# Shaping an antibody interface against a response regulator receiver protein

The target is a response regulator receiver protein from Herpetosiphon, possibly a single domain of it. Its site combines helices bearing hydrophobic and acidic side chains with nearby loops that offer polar, aromatic and basic groups.

Target sequence: MRAASMAKSIMIIARTAAIPFIAEELTEHGYFPYCCDSIQLALDTVYQLNPDLILIIDHFIEGFRDPLEIYFYTRQHLNQAVPVIFVSFRHIPETLAQLDLDCFTLLEMEIAMNTIYQLLAD

Starting antibody Fv: VH: EVQLVQSGAEVKKPGSSVKVSCKASGGTSRRYLVSWVRQAPGQGLEWMGVIAAPGSPANYAQKFQGRVTITADESTSTAYMELSSLRSEDTAVYYCARSPSWLVAMFVLYYWGQGTLVTVSS VL: NFMLTQPHSVSESPGKTVTISCTRSSGSIGDFLVQWYQQRPGSAPTTVIYDDSKRPSGVPDRFSGSIDSSSNSASLTISGLKTEDEADYYCQSLGDDPDDWVFGGGTKLTVL

A model of the two together, with the target as the first chain:
């Protein structure tokens, strides 16, 4: 469609104190952030929102998959594979390396943000 | 160069409250996290909580939940920590500490204030 | 819900190498980010290592950090010891809850 397009939307799933800064940064880059403070809220909304990207900032504990439930949901239920970026309060376990998502630590937030911009470019 | 200047030492009675200020100057980033850390005499460091933006919810260590309130005032570049229901074991030096920005080293306590001694005695 | 245990004190001669350990009581140390802070007497802490092994600008490369999964510990290593390195050193890590920040008990380094 060569006419005006809607701003791309980004679902943010996080409870960190940094959420206002993330939302401000994404808005300044022309994206529409939608913030969820729980996986359940994300699951309840992701189909209707149909986001262009999902950013998860959370802990991953080996064998506990609540933060990844939204990733599997999108692969199973949305029309296209939505890019997922995971930023972890912990080191990234090898098991996440086998999934089709980009993983970063909290100290790599600049790289994670730049990856969002690259993935959503035209 | 970020500098953090804290309010002066205080002497308090048990059961009262104290509010310590932390004014930032220098630096160019407007997006950073401020943490509060205390150190009892002869003891180690103890994290209390963190705040990102004025008016946003702060996050608190479980030990202090219900007694500590962390706030920020953007117009003065000042963060505050208020500890209520003071006891003698709350006698400590209270530090503010912050990251350079949320993008580079979000949760690294890179810059530290000079500390504020709070003495709680009957 | 976990503790970080450090030796109370360590000492070594100038020019030598010292290692300060930081042992995690529960959960795998390799799953968590570890920071190290230096506190000289009468001064506020400063960061010498973050993200296990990275140095802030201005910290000399004789400071290094590492993780040993077999002992469930992090280590701060200071080579080429100088008298100015005499300080208290604290490790810090995150827990399973979003805001579960824990410091080690601290280690007093004496440079003899």
């Amino acid at each position: 469609m060569r006419a005006a397009s809607m701003a791309k939307s980004i679902m943010i799933i996080a409870r960190t104190a940094a959420i206002p800064f993330i939302a401000e940064e994404l808005t300044e880059h022309g994206y529409f952030p939608y913030c969820c403070d729980s996986i359940q809220l994300a699951l309840d909304t992701v189909y209707q929102l149909n986001p262009d990207l999902i950013l998860i900032i959370d802990h991953f504990i080996e064998g506990f998959r609540d933060p990844l439930e939204i990733y599997f949901y999108t692969r199973q239920h949305l029309n296209q594979a939505v890019p997922v970026i995971f930023v972890s309060f912990r080191h990234i376990p090898e098991t996440l390396a086998q999934l089709d998502l980009d993983c970063f630590t909290l100290l790599e937030m600049e790289i994670a943000m730049n990856t969002i911009y690259q993935l959503l470019a035209d | 160069e970020v500098q953090l200047v804290q309010s002066g030492a205080e002497v308090k009675k048990p059961g009262s409250s104290v509010k310590v200020s932390c004014k930032a100057s220098g630096g160019t980033s407007r997006r950073y996290l401020v943490s509060w850390v205390r150190q009892a005499p002869g003891q180690g460091l103890e994290w209390m909580g963190v705040i990102a933006a004025p008016g946003s919810p702060a996050n608190y260590a479980q030990k202090f939940q219900g007694r500590v309130t962390i706030t920020a005032d953007e117009s003065t570049s000042t963060a505050y920590m208020e500890l209520s229901s003071l006891r003698s074991e709350d006698t400590a030096v209270y530090y503010c500490a912050r990251s350079p920005s949320w993008l580079v080293a979000m949760f690294v306590l890179y810059y530290w204030g000079q500390g504020t001694l709070v003495t709680v005695s009957s | 819900n976990f503790m970080l245990t450090q030796p109370h004190s360590v000492s070594e001669s100038p020019g030598k190498t010292v290692t300060i350990s930081c042992t995690r009581s529960s959960g795998s140390i390799g799953d968590f980010l570890v920071q190290w802070y230096q506190q000289r007497p009468g001064s506020a802490p400063t960061t010498v290592i973050y993200d296990d092994s990275k140095r802030p600008s201005g910290v000399p490369d004789r400071f290094s950090g590492s993780i040993d999964s077999s002992s469930n510990s992090a280590s701060l290593t200071i080579s080429g010891l100088k008298t100015e390195d005499e300080a208290d050193y604290y490790c810090q890590s995150l827990g399973d809850d979003p805001d579960d920040w824990v410091f080690g008990g601290g280690t007093k380094l004496t440079v003899l």

Residues are numbered sequentially along each chain, not by an antibody scheme. All structures here are modelled, and every effect on binding is predicted from them rather than measured. Each variant is built on the best design so far, called the baseline, and compared with it.

## The helical face and its borders

What happens with heavy-chain Tyr32Val/Val104Asn and light-chain Pro98Glu?

Result: The variant scores below the baseline and is set aside. In the baseline, heavy-chain Tyr32 and Val104 only graze target Phe21 and Leu107, while light-chain Pro98 rests against target Phe89. Polar replacements may suit these hydrophobic neighbours poorly, but the variant cannot be placed reliably enough to tell.

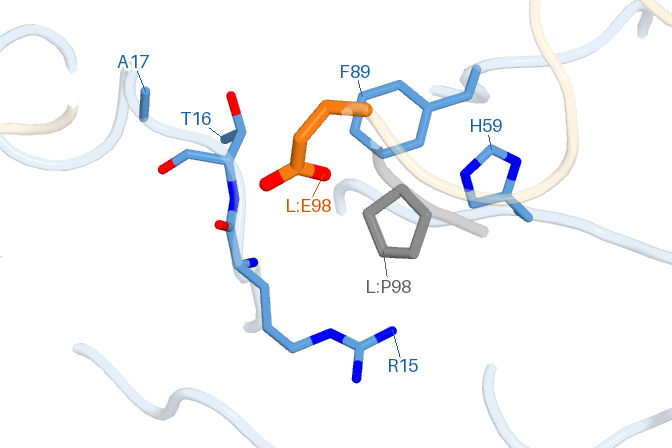
Light-chain Pro98Glu is overlaid on the baseline pose near target Arg15, His59 and Phe89, with the old side chain gray, the new one orange and target residues blue. Dashes in these pictures mark polar contacts in a single prediction; some don't hold up in repeat predictions, and the text doesn't count them.

How does heavy-chain Arg30Asn/Arg31Tyr/Ala52Arg fare?

Result: It scores far below the baseline. The original arginines form salt bridges with target Glu24 and Glu28, and heavy-chain Arg31 also pairs with target Glu25. Heavy-chain Ala52 fits against target Ala17 and Phe21. Lost charge pairing or crowding at the alanine's position could be responsible, though no dependable pose emerges.

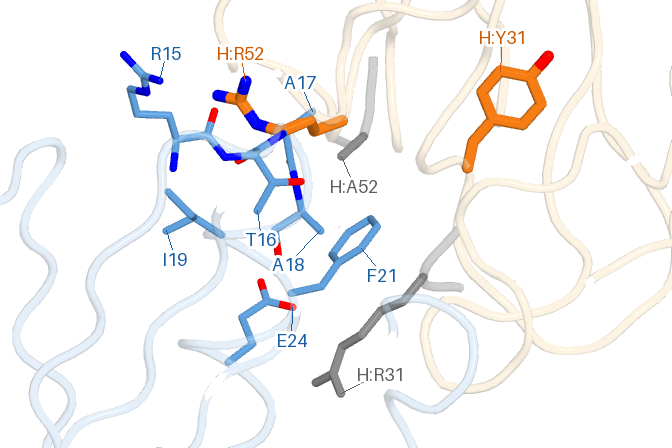
Heavy-chain Arg31Tyr/Ala52Arg is overlaid on the baseline pose beside target Ala17, Phe21 and Glu24.

What follows from heavy-chain Pro54Ile/Leu103Arg with light-chain Pro98Val?

Result: This variant scores above the baseline and takes its place. Heavy-chain Leu103 lay against target Met109 and Glu110; the arginine lies against Glu110 and Met113 and forms a salt bridge with target Glu25. Its long hydrocarbon stem and charged tip plausibly suit this mixed surface. Heavy-chain Ile54 reaches target Pro20 and Phe21, where proline had no lasting contact. Light-chain Val98 gives up target Phe89 and only brushes Arg15. The heavy-chain gains offer an explanation, but no replacement is tested alone.

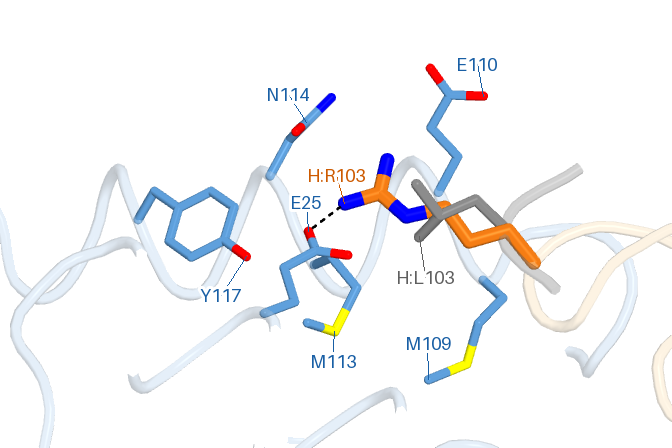
Heavy-chain Leu103Arg is shown with target Glu25, Met109, Glu110 and Met113.

## The light chain and the target's loops

Where does light-chain Gly30Asp/Phe32Leu land?

Result: It scores above the baseline, and both replacements are carried forward. Light-chain position 30 skims target His91 before and after, while the leucine loses the phenylalanine's contact with target Phe89. These local contacts do not explain the gain. It may be indirect: light-chain Asp99 acquires a hydrogen bond to target Thr16, and heavy-chain Trp102 gains contact with target Glu25.

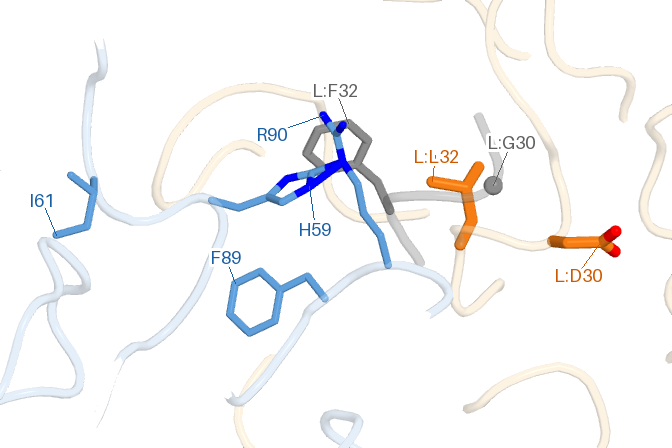
Light-chain Gly30Asp/Phe32Leu appears with target His59, Ile61, Phe89 and Arg90.

What is the effect of heavy-chain Ile51Pro with light-chain Lys54Pro/Asp99Lys?

Result: The combination scores far below the baseline. Light-chain Asp99 hydrogen-bonds to target Thr16 and the backbone of Ala17, whereas lysine finds no stable partner. Lysine's charged tip cannot accept hydrogen bonds as a carboxylate does, which may account for the drop. The prolines replace residues with only marginal contacts, but could distort their loops; heavy-chain Leu33 and Ala52 also lose packing.

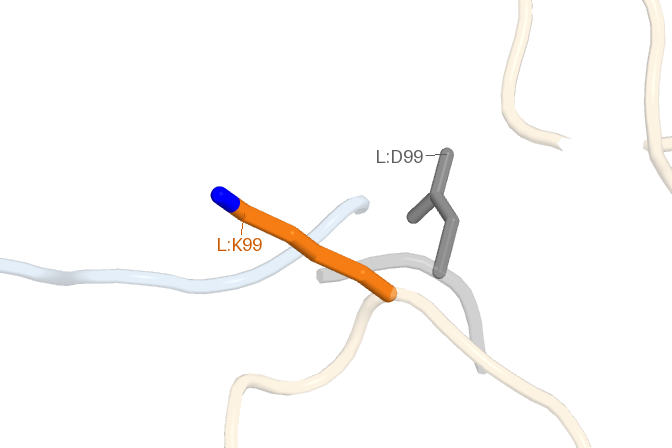
Light-chain Asp99Lys is shown with the old binder overlaid on the new pose and no target residue near enough to draw.

How do heavy-chain Gly55Trp and light-chain Val98Tyr/Asp99Tyr compare with the baseline?

Result: Together they score far below it. Light-chain Tyr98 spreads over target Arg15, Asp58, His59, Phe60 and Phe89 and hydrogen-bonds to Asp58, where valine made only faint contacts. Light-chain Tyr99 covers target Arg15 through Ala17 but lacks the aspartate's hydrogen bonds. Heavy-chain Trp55 loses glycine's slight touch on target Pro20. The added packing apparently cannot make up for the lost polar contacts.

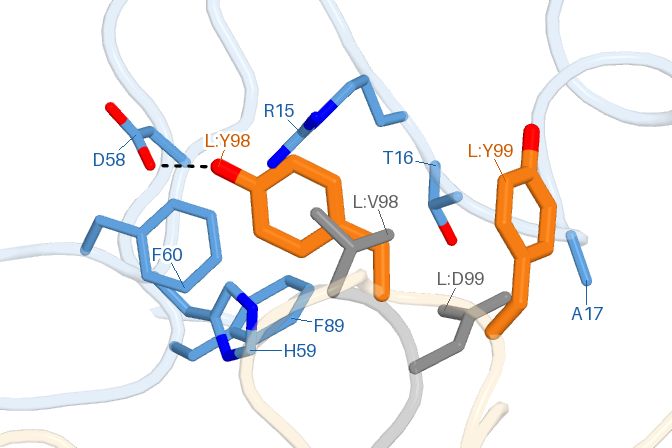
Light-chain Val98Tyr/Asp99Tyr is drawn with target Arg15, Thr16, Asp58, His59 and Phe89.

What about light-chain Asp97Ser/Asp99Ile?

Result: This pair scores far below the baseline. Light-chain Ser97 gives up only a glancing contact with target His59. Light-chain Ile99, however, loses the hydrogen bonds to target Thr16 and Ala17, and heavy-chain Asn59 loses its bond to the backbone of target Arg15. Basic, aromatic and aliphatic substitutes for light-chain Asp99 all accompany large drops, suggesting that its hydrogen bonds matter.

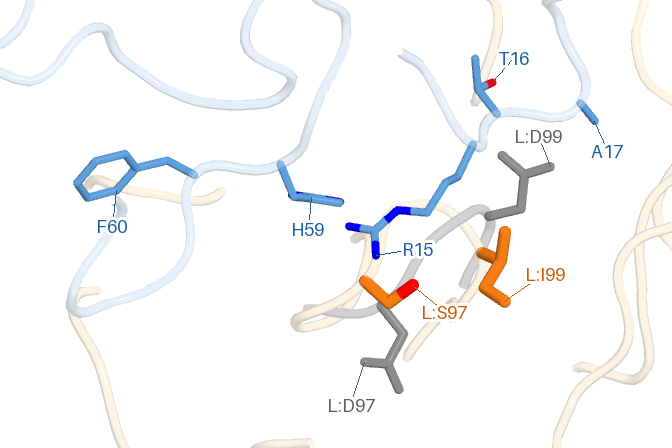
Light-chain Asp97Ser/Asp99Ile is shown near target Arg15, Thr16, Ala17 and His59.

What comes of heavy-chain Ser56Lys with light-chain Leu33Phe?

Result: The variant scores about level with the baseline and is not kept. Light-chain Phe33 retains the leucine's contact with target Leu107 and adds Phe89, Arg90, His91 and Thr105. Heavy-chain Lys56 loosens the serine's contact with target Pro20. The effects may cancel, or both may be small.

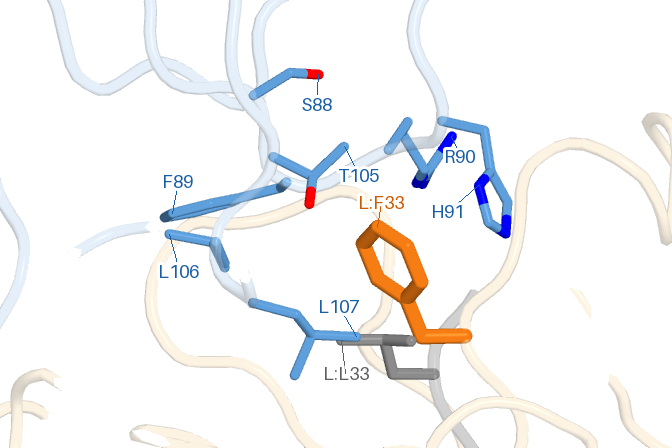
Light-chain Leu33Phe appears among target Phe89, Arg90, His91, Thr105 and Leu107.

## The surface around target Ala18 and Phe21

How does the design respond to heavy-chain Ala52Phe/Trp102Ser/Arg103Asn?

Result: It scores far below the baseline. Heavy-chain Trp102 spans target Phe21, Ile22, Glu25, Met109 and Met113, while serine hardly reaches Phe21. Heavy-chain Asn103 offers a hydrogen bond to target Glu25 in place of arginine's salt bridges to Glu25 and Glu110. Heavy-chain position 52 moves from target Phe21 to Ala17 and Ala18, and the whole pose shifts. Losing both hydrophobic cover and charge pairing is a likely cause.

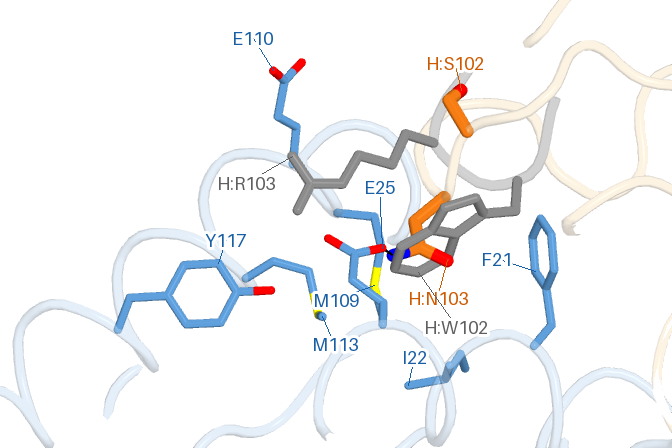
Heavy-chain Trp102Ser/Arg103Asn is drawn with target Phe21, Ile22, Glu25, Glu110 and Met113.

What do heavy-chain Leu33Ile/Met106Thr and light-chain Asp99Tyr do together?

Result: Their variant scores far below the baseline. Heavy-chain Ile33 keeps target Ala17 and Phe21 but loses Ala18, and heavy-chain Thr106 only brushes that alanine, which methionine had covered. Light-chain Tyr99 leans on target Arg15 without the aspartate's hydrogen bonds. Either thinner packing or the missing bonds could explain the fall.

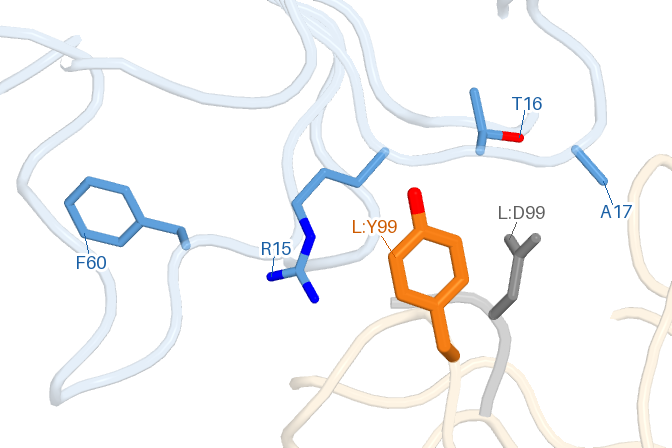
Light-chain Asp99Tyr is shown beside target Arg15, Thr16, Ala17 and Phe60.

Where does heavy-chain Leu33Val/Ala53Pro leave the design?

Result: It scores far below the baseline, which stays in place. Heavy-chain Leu33 nestles against target Ala17, Ala18 and Phe21, but the shorter valine scarcely reaches this patch. Heavy-chain Pro53 loses alanine's faint contact with target Phe21. Leucine's reach seems valuable, although proline's backbone constraint may also contribute.

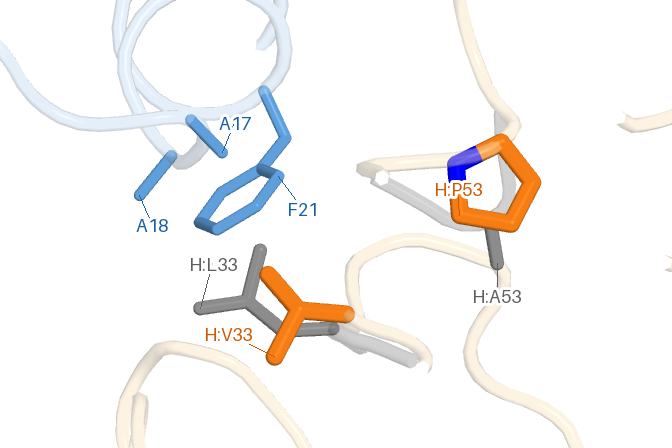
Heavy-chain Leu33Val/Ala53Pro appears with target Ala17, Ala18 and Phe21.

## The acidic patch and its neighbours

What happens with heavy-chain Arg31Tyr/Phe107Trp and light-chain Leu33Ile?

Result: The variant scores above the baseline and succeeds it. Heavy-chain Tyr31 keeps the packing against target Phe21 and Glu24, exchanging arginine's salt bridges for a hydrogen bond to Glu24. Heavy-chain Trp107 retains target Leu106 but releases Thr16 and Phe89. Light-chain Ile33 moves from target Leu107 to Arg90, His91 and Thr105, while the backbones of light-chain Asp31 and Leu32 gain hydrogen bonds to target His91.

A closer fit along that loop may help, though the credit cannot be divided. Heavy-chain Arg31Tyr is evidently tolerated here, so its earlier poor showing may reflect the replacements that accompanied it or the different baseline.

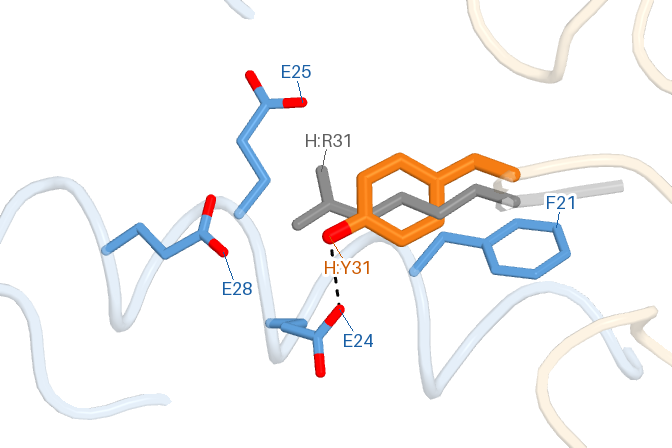
Heavy-chain Arg31Tyr is drawn with target Phe21, Glu24, Glu25 and Glu28.

How does heavy-chain Leu33Phe/Ala53Tyr/Arg103Ala fare?

Result: This set scores far below the baseline. Alanine cannot reproduce the salt bridge from heavy-chain Arg103 to target Glu25, and the new rings might crowd target Phe21, which heavy-chain Leu33 already contacts and Ala53 skims. Without a trustworthy pose, both explanations remain tentative.

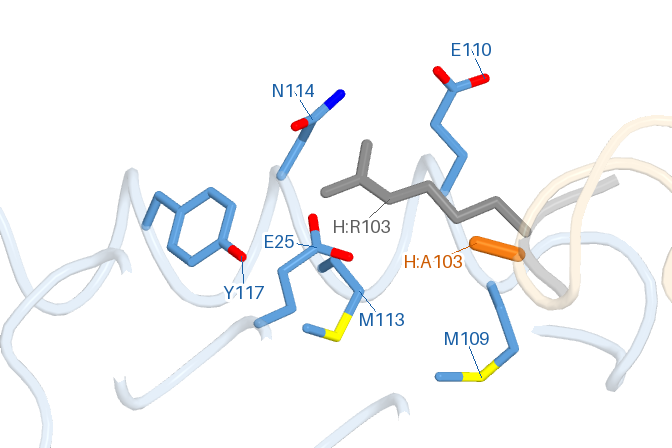
Heavy-chain Arg103Ala is shown with target Glu25, Met109, Glu110 and Met113.

What follows from heavy-chain Tyr31Phe/Arg103Tyr with light-chain Asp97Met?

Result: The variant scores far below the baseline. Each replacement removes a group used in a polar contact: the heavy-chain Tyr31 hydroxyl bonded to target Glu24, the heavy-chain Arg103 charge paired with target Glu25, and the light-chain Asp97 charge now paired with target Arg15. These losses plausibly add up, but the variant's placement is too uncertain to show new contacts.

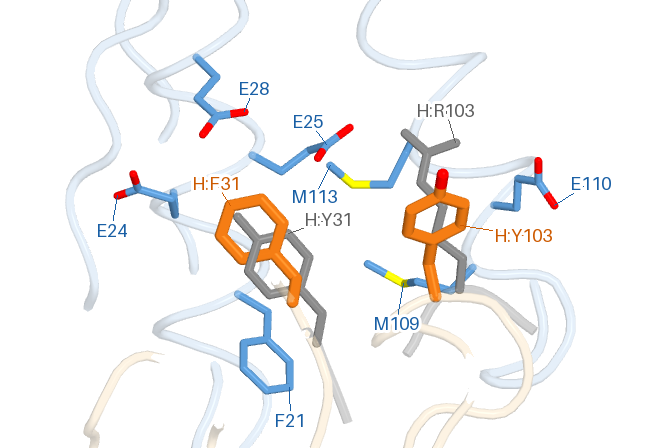
Heavy-chain Tyr31Phe/Arg103Tyr appears with target Phe21, Glu24, Glu25 and Glu110.

## The whole interface

The best design carries heavy-chain Arg31Tyr/Pro54Ile/Leu103Arg/Phe107Trp and light-chain Gly30Asp/Phe32Leu/Leu33Ile/Pro98Val. It scores far above the starting design, and its interface is predicted with moderate confidence.

Final sequence: VH: EVQLVQSGAEVKKPGSSVKVSCKASGGTSRYYLVSWVRQAPGQGLEWMGVIAAIGSPANYAQKFQGRVTITADESTSTAYMELSSLRSEDTAVYYCARSPSWRVAMWVLYYWGQGTLVTVSS VL: NFMLTQPHSVSESPGKTVTISCTRSSGSIDDLIVQWYQQRPGSAPTTVIYDDSKRPSGVPDRFSGSIDSSSNSASLTISGLKTEDEADYYCQSLGDDVDDWVFGGGTKLTVL

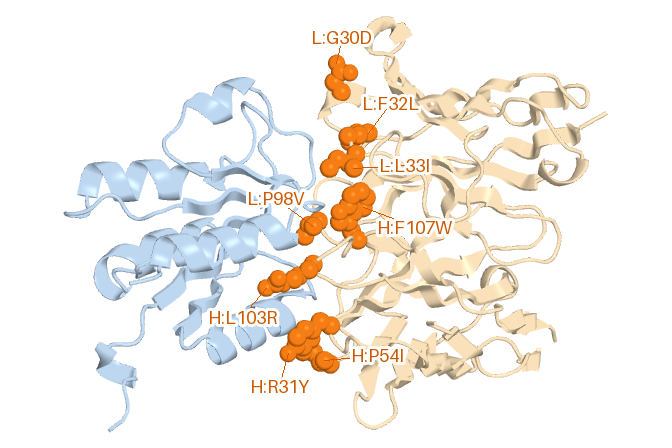
The final complex shows the target in pale blue and the binder in pale orange, with side chains that differ from the start as orange spheres.

Because replacements come in groups, preferences at single positions are inferences. On the helical face, the predictions favor well-fitted hydrophobic side chains: heavy-chain Leu33 over target Ala17, Ala18 and Phe21, heavy-chain Ile54 beside target Pro20, and heavy-chain Trp102 reaching from target Phe21 to Met113. At the acidic patch, they favor heavy-chain Arg103 paired with target Glu25, and heavy-chain Arg30 and Tyr31 engaging target Glu24.

Along the loops, they favor a small hydrogen-bond acceptor, light-chain Asp99, at target Thr16 and Ala17. The best design also pairs light-chain Asp96 and Asp97 with target Arg90 and Arg15, respectively, and sets light-chain Ile33 and the neighbouring backbone against target His91.

The predictions argue against shortening heavy-chain Leu33 or Trp102, removing the charge of heavy-chain Arg103, putting bulk at heavy-chain position 52, or trading the hydrogen bonds of light-chain Asp99 for extra packing.